The target is a probable nicotinate-nucleotide adenylyltransferase from Gammaproteobacteria.

Target sequence: MSTTAGAPVALLGGTFDPVHYGHIRPAIELLEGLGLSELRLVPGRVPPHRPQPRLDAQTRTHLLHLAVANIPGLVVDERELQRAGPSYTSDTLQGLRRELGPERPLCFAMGSDAFRSLPHWHRWQTLAEQAHLVVTTRGGDSGEPLSPELAEWLAPRQVQSAQALRSTPAGRVLFHPVSRLEISATGVRRLMAQGRSARGLMPDPVWEAMADAGLYGYPQQ

Starting minibinder sequence: MDKEKVELVKKLFKKDFEEYMKEMEEKGYLPDLGFRSEDDLRDIVEYFVEEYKELLPDVSDSEILAGILEYFKEEYGGAFSDLVKWIEEKEN

In silico complex, binder last:
Amino acid sequence: MSTTAGAPVALLGGTFDPVHYGHIRPAIELLEGLGLSELRLVPGRVPPHRPQPRLDAQTRTHLLHLAVANIPGLVVDERELQRAGPSYTSDTLQGLRRELGPERPLCFAMGSDAFRSLPHWHRWQTLAEQAHLVVTTRGGDSGEPLSPELAEWLAPRQVQSAQALRSTPAGRVLFHPVSRLEISATGVRRLMAQGRSARGLMPDPVWEAMADAGLYGYPQQ
Amino acid sequence: MDKEKVELVKKLFKKDFEEYMKEMEEKGYLPDLGFRSEDDLRDIVEYFVEEYKELLPDVSDSEILAGILEYFKEEYGGAFSDLVKWIEEKEN
């Protein structure tokens, strides 16, 4: 039986434009519920065209660091911003596996819709070779059947408890409930463009930095 | 609800969204970005909603959302349950 390298590490990807409690709350719940040594927020490389990024990578990353500064166990991993060429999730997992070694349990967190779309992802059947998948769920999921291909792939990999993820470095899938907050990056940006406060939707240092800099069209003063 | 307007939006979104996804892959950006995070998928959808509100002033917000929802239901099956629920909540 494999790993004794330490508590699991997880990652959660996104654009974070900007980061808000809709990202942070589930991240904390995963950190606690899975007994992680750390959860890495991994900002993605966003194209400059439709839909256009609003903040450059440097600014998004700065806000992320502010967001996690006082939350032990949450860290920022900038690897996707530093990578040239095509940037797939399979590449990110491979790099992180190489960094952590062959024994440390690694978890990739993803939402329910993302999981259901997994057959469209680049090299999707190999993702479990590098990491466990942790599918975040919310009450009231539709219960629609998975595609036959995905259901067949899932069946030998599904586990029922977080403890099962600690004994192996990769290969399993856990469905894990998290809180859903009614916060979106578009909603935050819209409030700020209207000159309205987004305080309370993200940690105060993030709000203050955005407001002070007049980001998203927020009036400075 | 005008079904012809909903069908128009569905066809327009199919063209625009599929071009966006192809462009992301060809340019080496993360092509699964919109599916990796629920928040990111919502951002993409809301961007197109705002564009279509301007482009199609005679089409209601409900008809725009219905067309986009119909695209995802048809092209991705029921794989987007959280997005469907979110869109339906915004239509109230």
């Amino acid at each position: 039986m494999s790993t004794t390298a330490g508590a699991p590490v997880a990652l959660l990807g996104g654009t974070f434009d900007p980061v808000h409690y809709g990202h942070i709350r589930p991240a904390i719940e995963l950190l606690e519920g899975l007994g992680l040594s750390e959860l890495r927020l991994v900002p993605g490389r966003v194209p400059p065209h439709r839909p256009q990024p609003r903040l450059d990578a440097q600014t998004r990353t700065h806000l992320l660091h502010l967001a996690v500064a006082n939350i032990p166990g949450l860290v920022v991993d900038e690897r996707e911003l530093q990578r040239a060429g095509p940037s797939y999730t399979s590449d990110t997992l491979q790099g992180l596996r190489r960094e952590l070694g062959p024994e440390r349990p690694l978890c990739f967190a993803m939402g329910s819709d993302a999981f259901r779309s997994l057959p469209h992802w680049h090299r999707w059947q190999t993702l479990a070779e590098q990491a466990h998948l942790v599918v975040t769920t919310r009450g009231g999921d539709s219960g629609e059947p998975l595609s036959p291909e995905l259901a067949e792939w899932l069946a030998p990999r599904q586990v029922q408890s977080a403890q099962a993820l600690r004994s192996t470095p990769a290969g399993r899938v856990l469905f894990h409930p998290v809180s859903r907050l009614e916060i979106s990056a578009t909603g935050v940006r819209r409030l700020m463009a209207q000159g309205r406060s987004a305080r309370g939707l993200m940690p105060d240092p993030v709000w203050e930095a955005m407001a002070d800099a007049g980001l998203y069209g927020y009036p400075q003063q | 609800m005008d079904k012809e307007k909903v069908e128009l939006v569905k066809k327009l979104f199919k063209k625009d969204f599929e071009e966006y996804m192809k462009e992301m892959e060809e340019k080496g950006y993360l092509p699964d970005l919109g599916f990796r995070s629920e928040d990111d998928l919502r951002d993409i959808v809301e961007y197109f909603v705002e564009e279509y509100k301007e482009l199609l002033p005679d089409v209601s917000d409900s008809e725009i959302l219905a067309g986009i929802l119909e695209y995802f239901k048809e092209e991705y099956g029921g794989a987007f349950s959280d997005l469907v629920k979110w869109i339906e909540e915004k239509e109230n």

Every structure and binding outcome here is predicted by computation, not measured.

## Variant 1

What happens when the binder receives Gly78→Arg and Ser81→Tyr?

Result: The variant scores below the starting design, which remains the parent sequence. Loop residue Arg78 forms a salt bridge with target Glu144, and Tyr81 rests against that same residue but loses serine's hydrogen bond to target Ser142. Two bulky additions may crowd this corner.

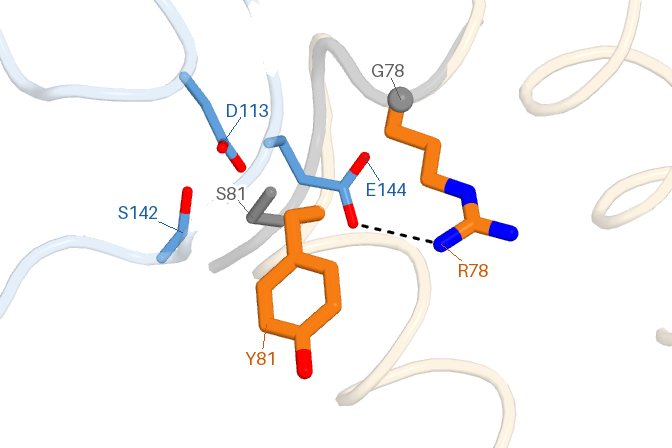
Ser81→Tyr and Gly78→Arg, with old side chains gray, new ones orange, and target Asp113, Ser142 and Glu144 blue. In every panel, a dashed line is a polar contact in that particular model; the text goes by what most predictions agree on, which may be fewer bonds.

## Variant 2

Do the helix edits Glu51→Asp and Glu89→Met make a difference?

Result: The ranking is about level, so neither is kept. Asp51 gains a salt bridge with target Arg50, while position 89 stays off the interface. An extra charge pair need not improve a design.

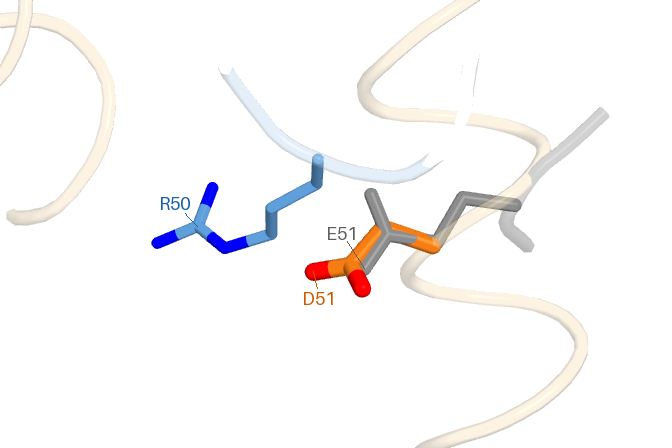
Glu51→Asp beside target Arg50.

## Variant 3

How about Asp39→Leu and Asp40→Ser, neighbors in helix 3?

Result: Predicted affinity is far lower. Asp39 hydrogen-bonds to target His20, His23 and the Ala185 backbone, and Asp40 to target Thr15. Neither replacement holds a lasting contact, suggesting that this polar site favors carboxylates, though the two losses cannot be separated.

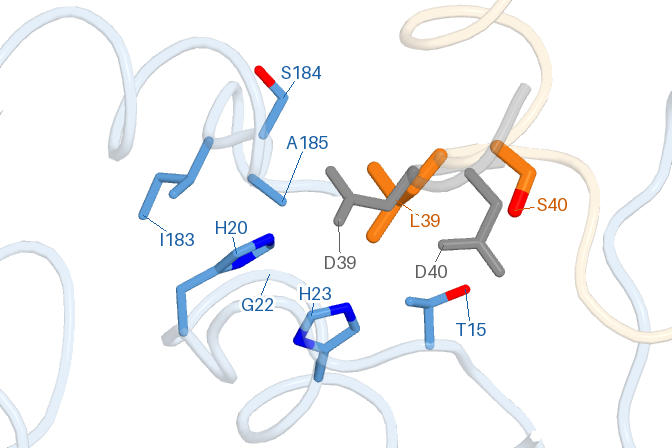
Asp39→Leu and Asp40→Ser near target Thr15, His20, His23 and Ala185.

## Variant 4

What follows from Lys27→Glu with Glu38→Gln?

Result: This variant comes out ahead in the prediction and becomes the parent sequence. In helix 3, Gln38 trades salt bridges with target Arg138 and Arg180 for a hydrogen bond to target Asp113. A neutral amide may suit that acidic neighbor, but Glu27, which only grazes the target, could also contribute.

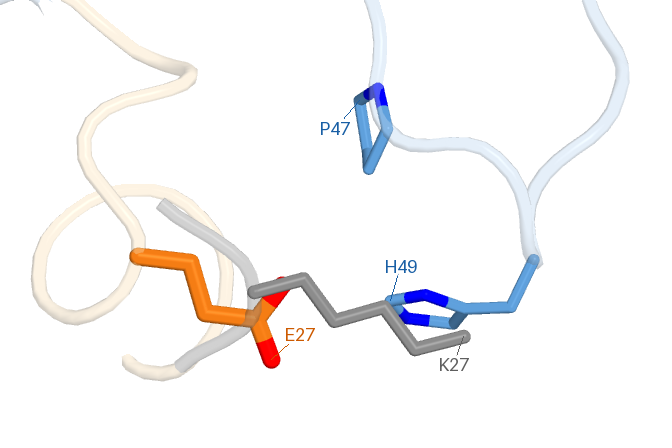
Lys27→Glu near target Pro47 and His49.

## Variant 5

Where do Tyr20→Glu, Arg36→His, Asp39→Ile and Glu75→Tyr take the design?

Result: It ranks worse than the parent sequence. His36 lacks arginine's salt bridge to target Glu80, Ile39 loses aspartate's hydrogen bonds, and the binder shifts. These losses probably outweigh Glu20's new salt bridge with target Arg50. Position 75 remains peripheral.

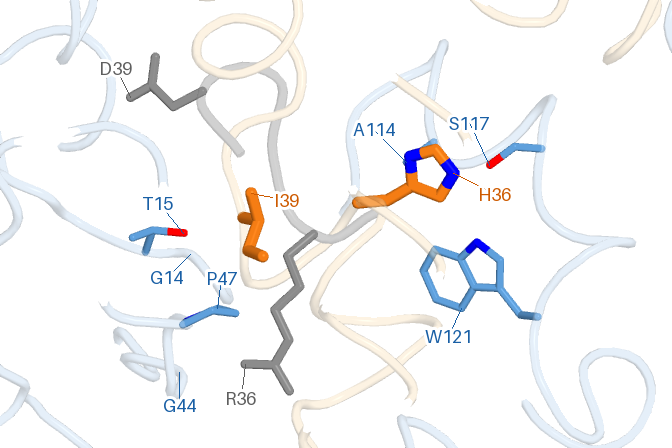
Arg36→His and Asp39→Ile with target Gly14, Thr15, Ala114 and Trp121.

## Variant 6

What is the effect of Tyr29→Lys, Gly34→Tyr, Glu75→Ala and Tyr76→Arg?

Result: Predicted affinity is lower. Loop residue Tyr29 lies along target Arg45 through Pro48, packing that lysine gives up, and Arg76 only brushes target His120, where tyrosine was seated. The binder moves, and Tyr34's new contacts with target Val46 and Arg50 apparently do not compensate.

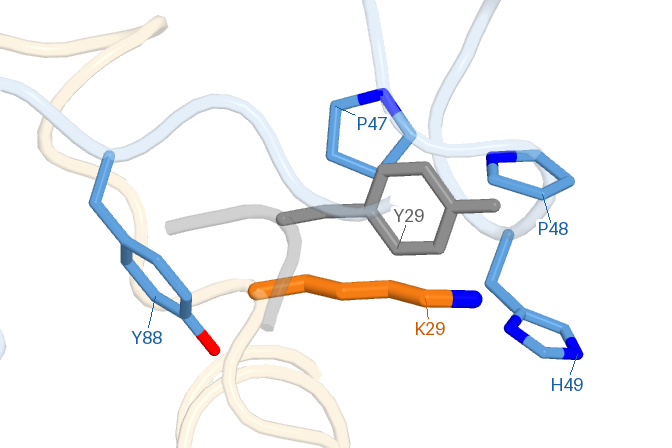
Tyr29→Lys near target Pro47, Pro48 and Tyr88, with the old binder overlaid on the new pose.

## Variant 7

How do Met24→Leu, Leu33→Ser, Glu46→Gln and Tyr76→Gln fare?

Result: Together they score below the parent sequence. Leu24 still meets target Pro47, but small, polar Ser33 abandons target Thr89 and Phe108. Gln46 loses the salt bridge to target Arg190, and Gln76 leaves target His120. Any of these losses could matter.

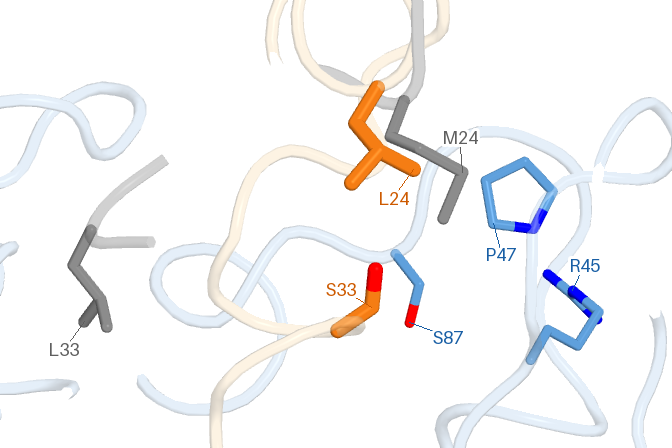
Leu33→Ser and Met24→Leu near target Arg45, Pro47 and Ser87, with the old binder overlaid on the new pose.

## Variant 8

What comes of Tyr20→Val, Leu30→Asp, Asp32→Phe and Ser81→Ile?

Result: Predicted affinity is higher, and all four edits join the parent sequence. In helix 2, Phe32 exchanges hydrogen bonds for packing against target His120 and Trp121. Asp30 reaches target Tyr88, Ile81 lies against target Arg116 and Glu144, and Val20 keeps contact with target Arg50. The new packing plausibly helps, but the binder also repositions, and no single edit can take the credit.

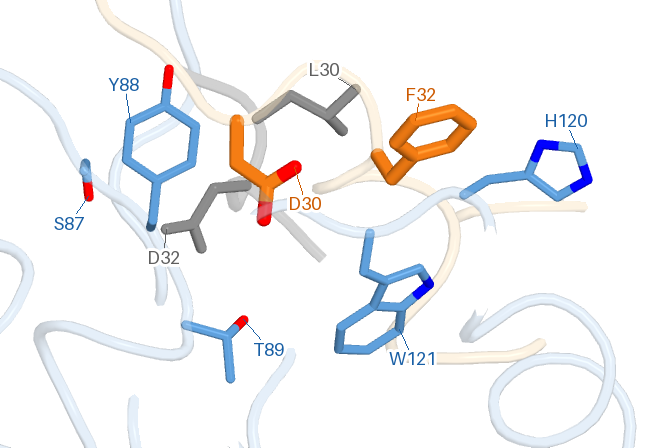
Asp32→Phe and Leu30→Asp near target Tyr88, His120 and Trp121, with the old binder overlaid on the new pose.

## Variant 9

Does anything change with Glu74→Asp in helix 4 and Glu91→Met in helix 5?

Result: The variant ranks better and becomes the parent sequence. Neither position has a persistent target contact before or after, so the contacts do not explain the gain.

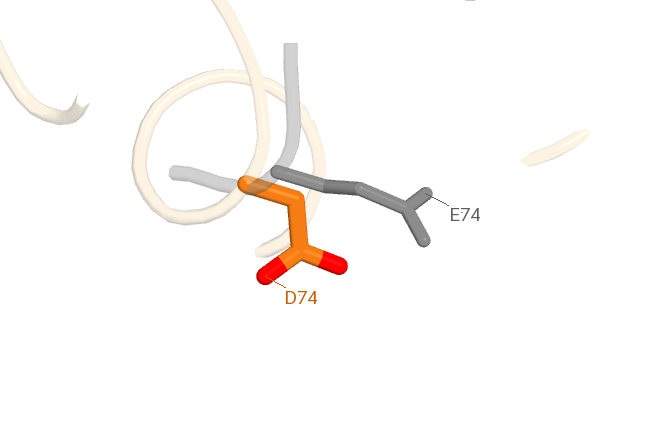
Glu74→Asp, with no target residue near enough to draw.

## Variant 10

What do Tyr29→His and Asp39→Asn do?

Result: They come out behind in the prediction. The smaller His29 ring loses target Pro48. Asn39 bonds to the backbone of target Gly22 in place of target His20, His23 and Ala185, hinting that a similar shape without the charge is insufficient.

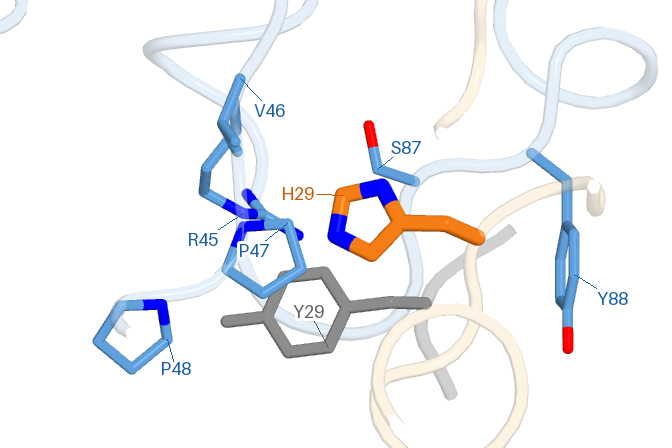
Tyr29→His beside target Arg45, Pro47 and Pro48.

## Variant 11

How does the design respond to Glu27→Leu, Phe35→Leu, Ile81→Asp and Asp82→Asn?

Result: It scores far below the parent sequence. Leu27 cannot keep the hydrogen bond to target His49, and Asn82 loses the salt bridge to target Arg180. Asp81 bonds to target Ser142 but surrenders isoleucine's packing, and its charge may be unwelcome near target Asp113. Position 35 makes only glancing contact either way.

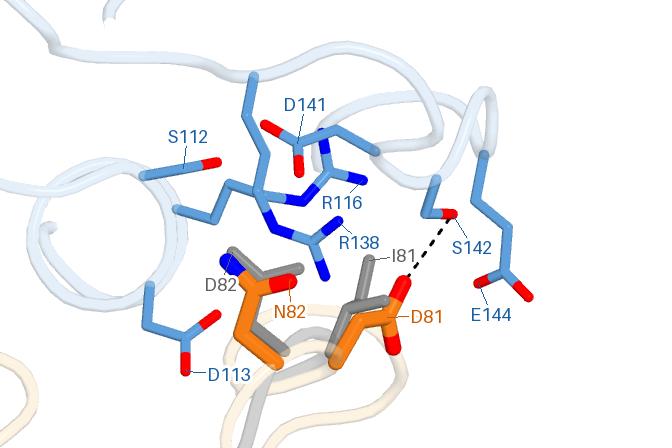
Asp82→Asn and Ile81→Asp among target Asp113, Arg116, Ser142 and Glu144.

## Variant 12

What about Phe32→Asp together with Asp39→Glu?

Result: The variant ranks far worse. Glu39 preserves aspartate's hydrogen bonds, yet binder Asp40 loses its bond to the target Thr15 backbone, perhaps displaced by its longer neighbor. Asp32 still touches target Trp121 but offers a charge in place of an aromatic face. Either edit could be responsible.

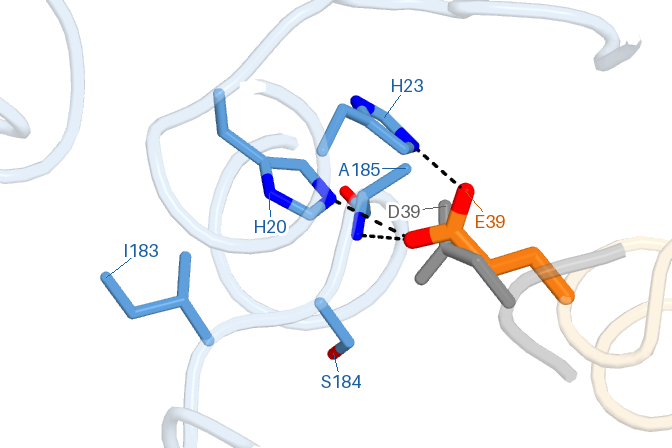
Asp39→Glu with target His20, His23 and Ala185.

## Variant 13

Where do Tyr29→Phe and Pro31→Asn land?

Result: They score below the parent sequence. Lacking the hydroxyl, Phe29 keeps target Arg45 and Pro47 but swaps target Pro48 for Ser87. Asn31 gains contact with target Trp121, although removing proline may loosen the start of helix 2.

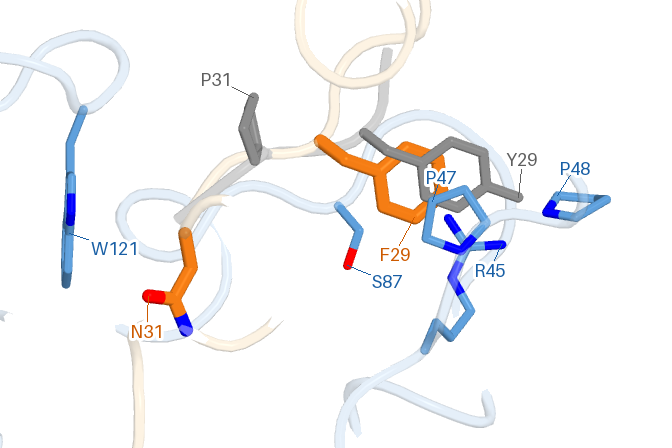
Tyr29→Phe and Pro31→Asn near target Pro47, Pro48, Ser87 and Trp121.

## Variant 14

How do Val20→Met and Gly34→Glu compare with the parent sequence?

Result: Predicted affinity is essentially unchanged, and the parent sequence stays. Both new side chains touch target Arg50, Glu34 through a salt bridge, while binder Met24 loses contact with it. Gain and loss may cancel.

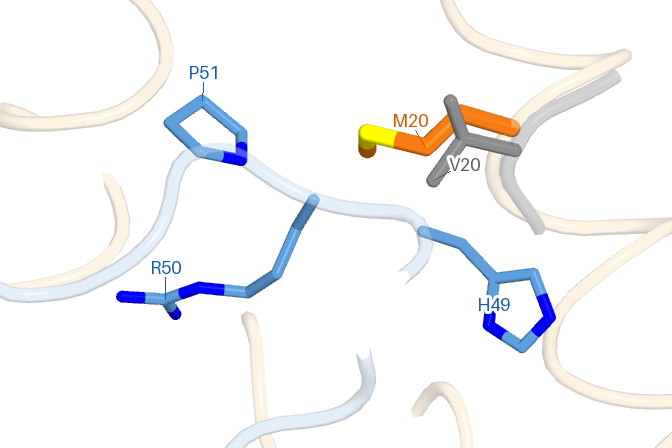
Val20→Met beside target His49, Arg50 and Pro51.

## Variant 15

What should we expect from Glu25→Phe and Ile81→Leu?

Result: The pair comes out far behind in the prediction. Phe25 adds contacts with target Tyr88 and His122, and Leu81 keeps isoleucine's partners. Binder Lys85 approaches the likewise positive target Arg138, but the contacts offer no clear reason for so large a drop.

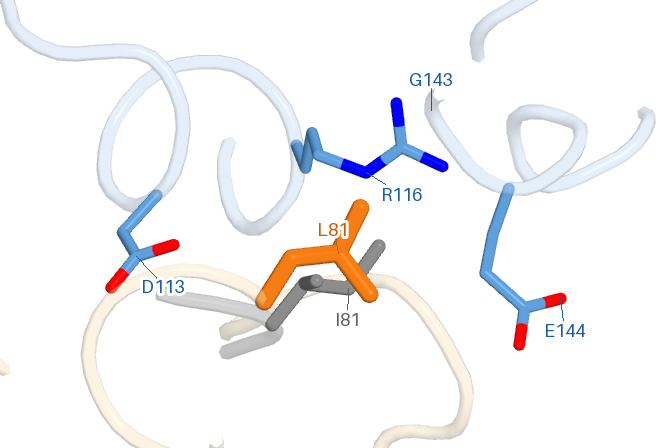
Ile81→Leu near target Asp113, Arg116 and Glu144.

## Variant 16

What if the edits are Glu25→Tyr and Phe32→Tyr?

Result: Predicted affinity is lower. Tyr25 hydrogen-bonds to target His122, while Tyr32 leaves target Trp121 for target Phe108, Met110 and Leu118. Placing a hydroxyl among those nonpolar side chains may be costly.

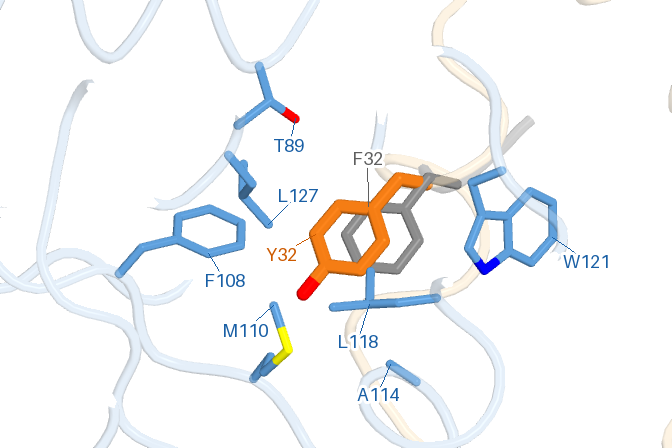
Phe32→Tyr among target Phe108, Met110, Leu118 and Trp121.

## Variant 17

How do Phe32→Ile and Asp82→Arg turn out?

Result: The variant ranks far worse. Ile32 still touches target Trp121, though without a ring. Arg82 forfeits the salt bridge to target Arg180 and sits near target Arg138, so repulsion is a plausible contributor.

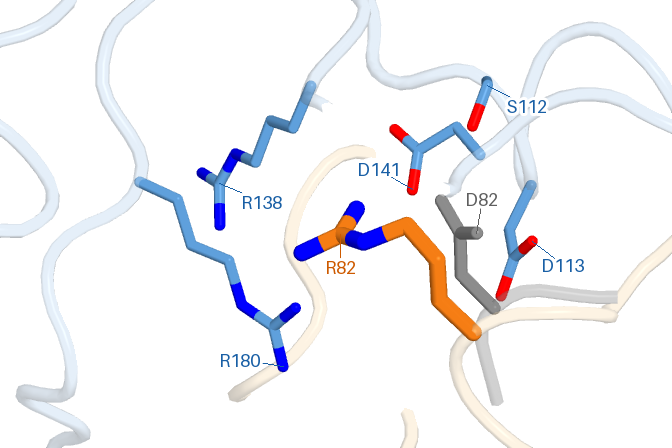
Asp82→Arg with target Asp113, Arg138, Asp141 and Arg180.

## What the predictions favor

Variant 9 is the overall best and ranks far better than the start. It carries Tyr20→Val, Lys27→Glu, Leu30→Asp, Asp32→Phe, Glu38→Gln, Glu74→Asp, Ser81→Ile and Glu91→Met.

Final sequence: MDKEKVELVKKLFKKDFEEVMKEMEEEGYDPFLGFRSQDDLRDIVEYFVEEYKELLPDVSDSEILAGILEYFKDEYGGAFIDLVKWIEEKMN

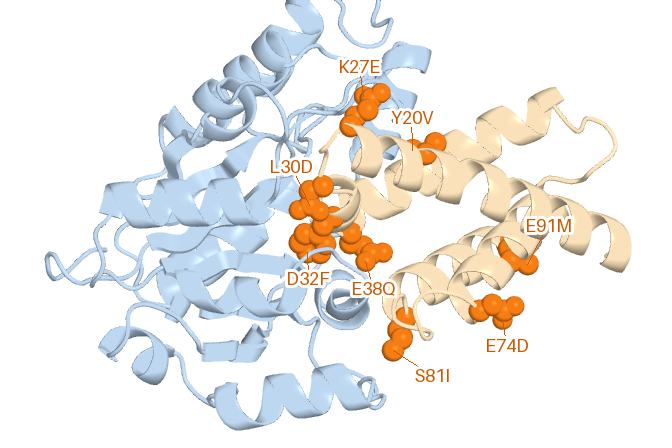
The final complex, with the target pale blue, the binder pale orange, and side chains that differ from the start as orange spheres.

Because the edits come in groups, preferences at single positions are inferences. The predictions favor an acidic face on binder helix 3: Asp39 for target His20 and His23, Asp40 for target Thr15, and Asp43 and Glu46 for target Arg189 and Arg190. Binder Arg36 and Asp82 add salt bridges to target Glu80 and Arg180, while binder Glu27 and Gln38 hydrogen-bond to target His49 and Asp113.

Around this polar center, the predictions favor Tyr29 along the target's Arg45–Pro48 loop, Phe32 against target Trp121, Tyr76 against target His120, and branched Ile81 against target Arg116 and Glu144.

They argue against replacing binder Asp39, Tyr29 or Phe32, even with close relatives, and against removing the negative charge at binder position 82. Variants that add salt bridges to target Arg50 show no predicted gain.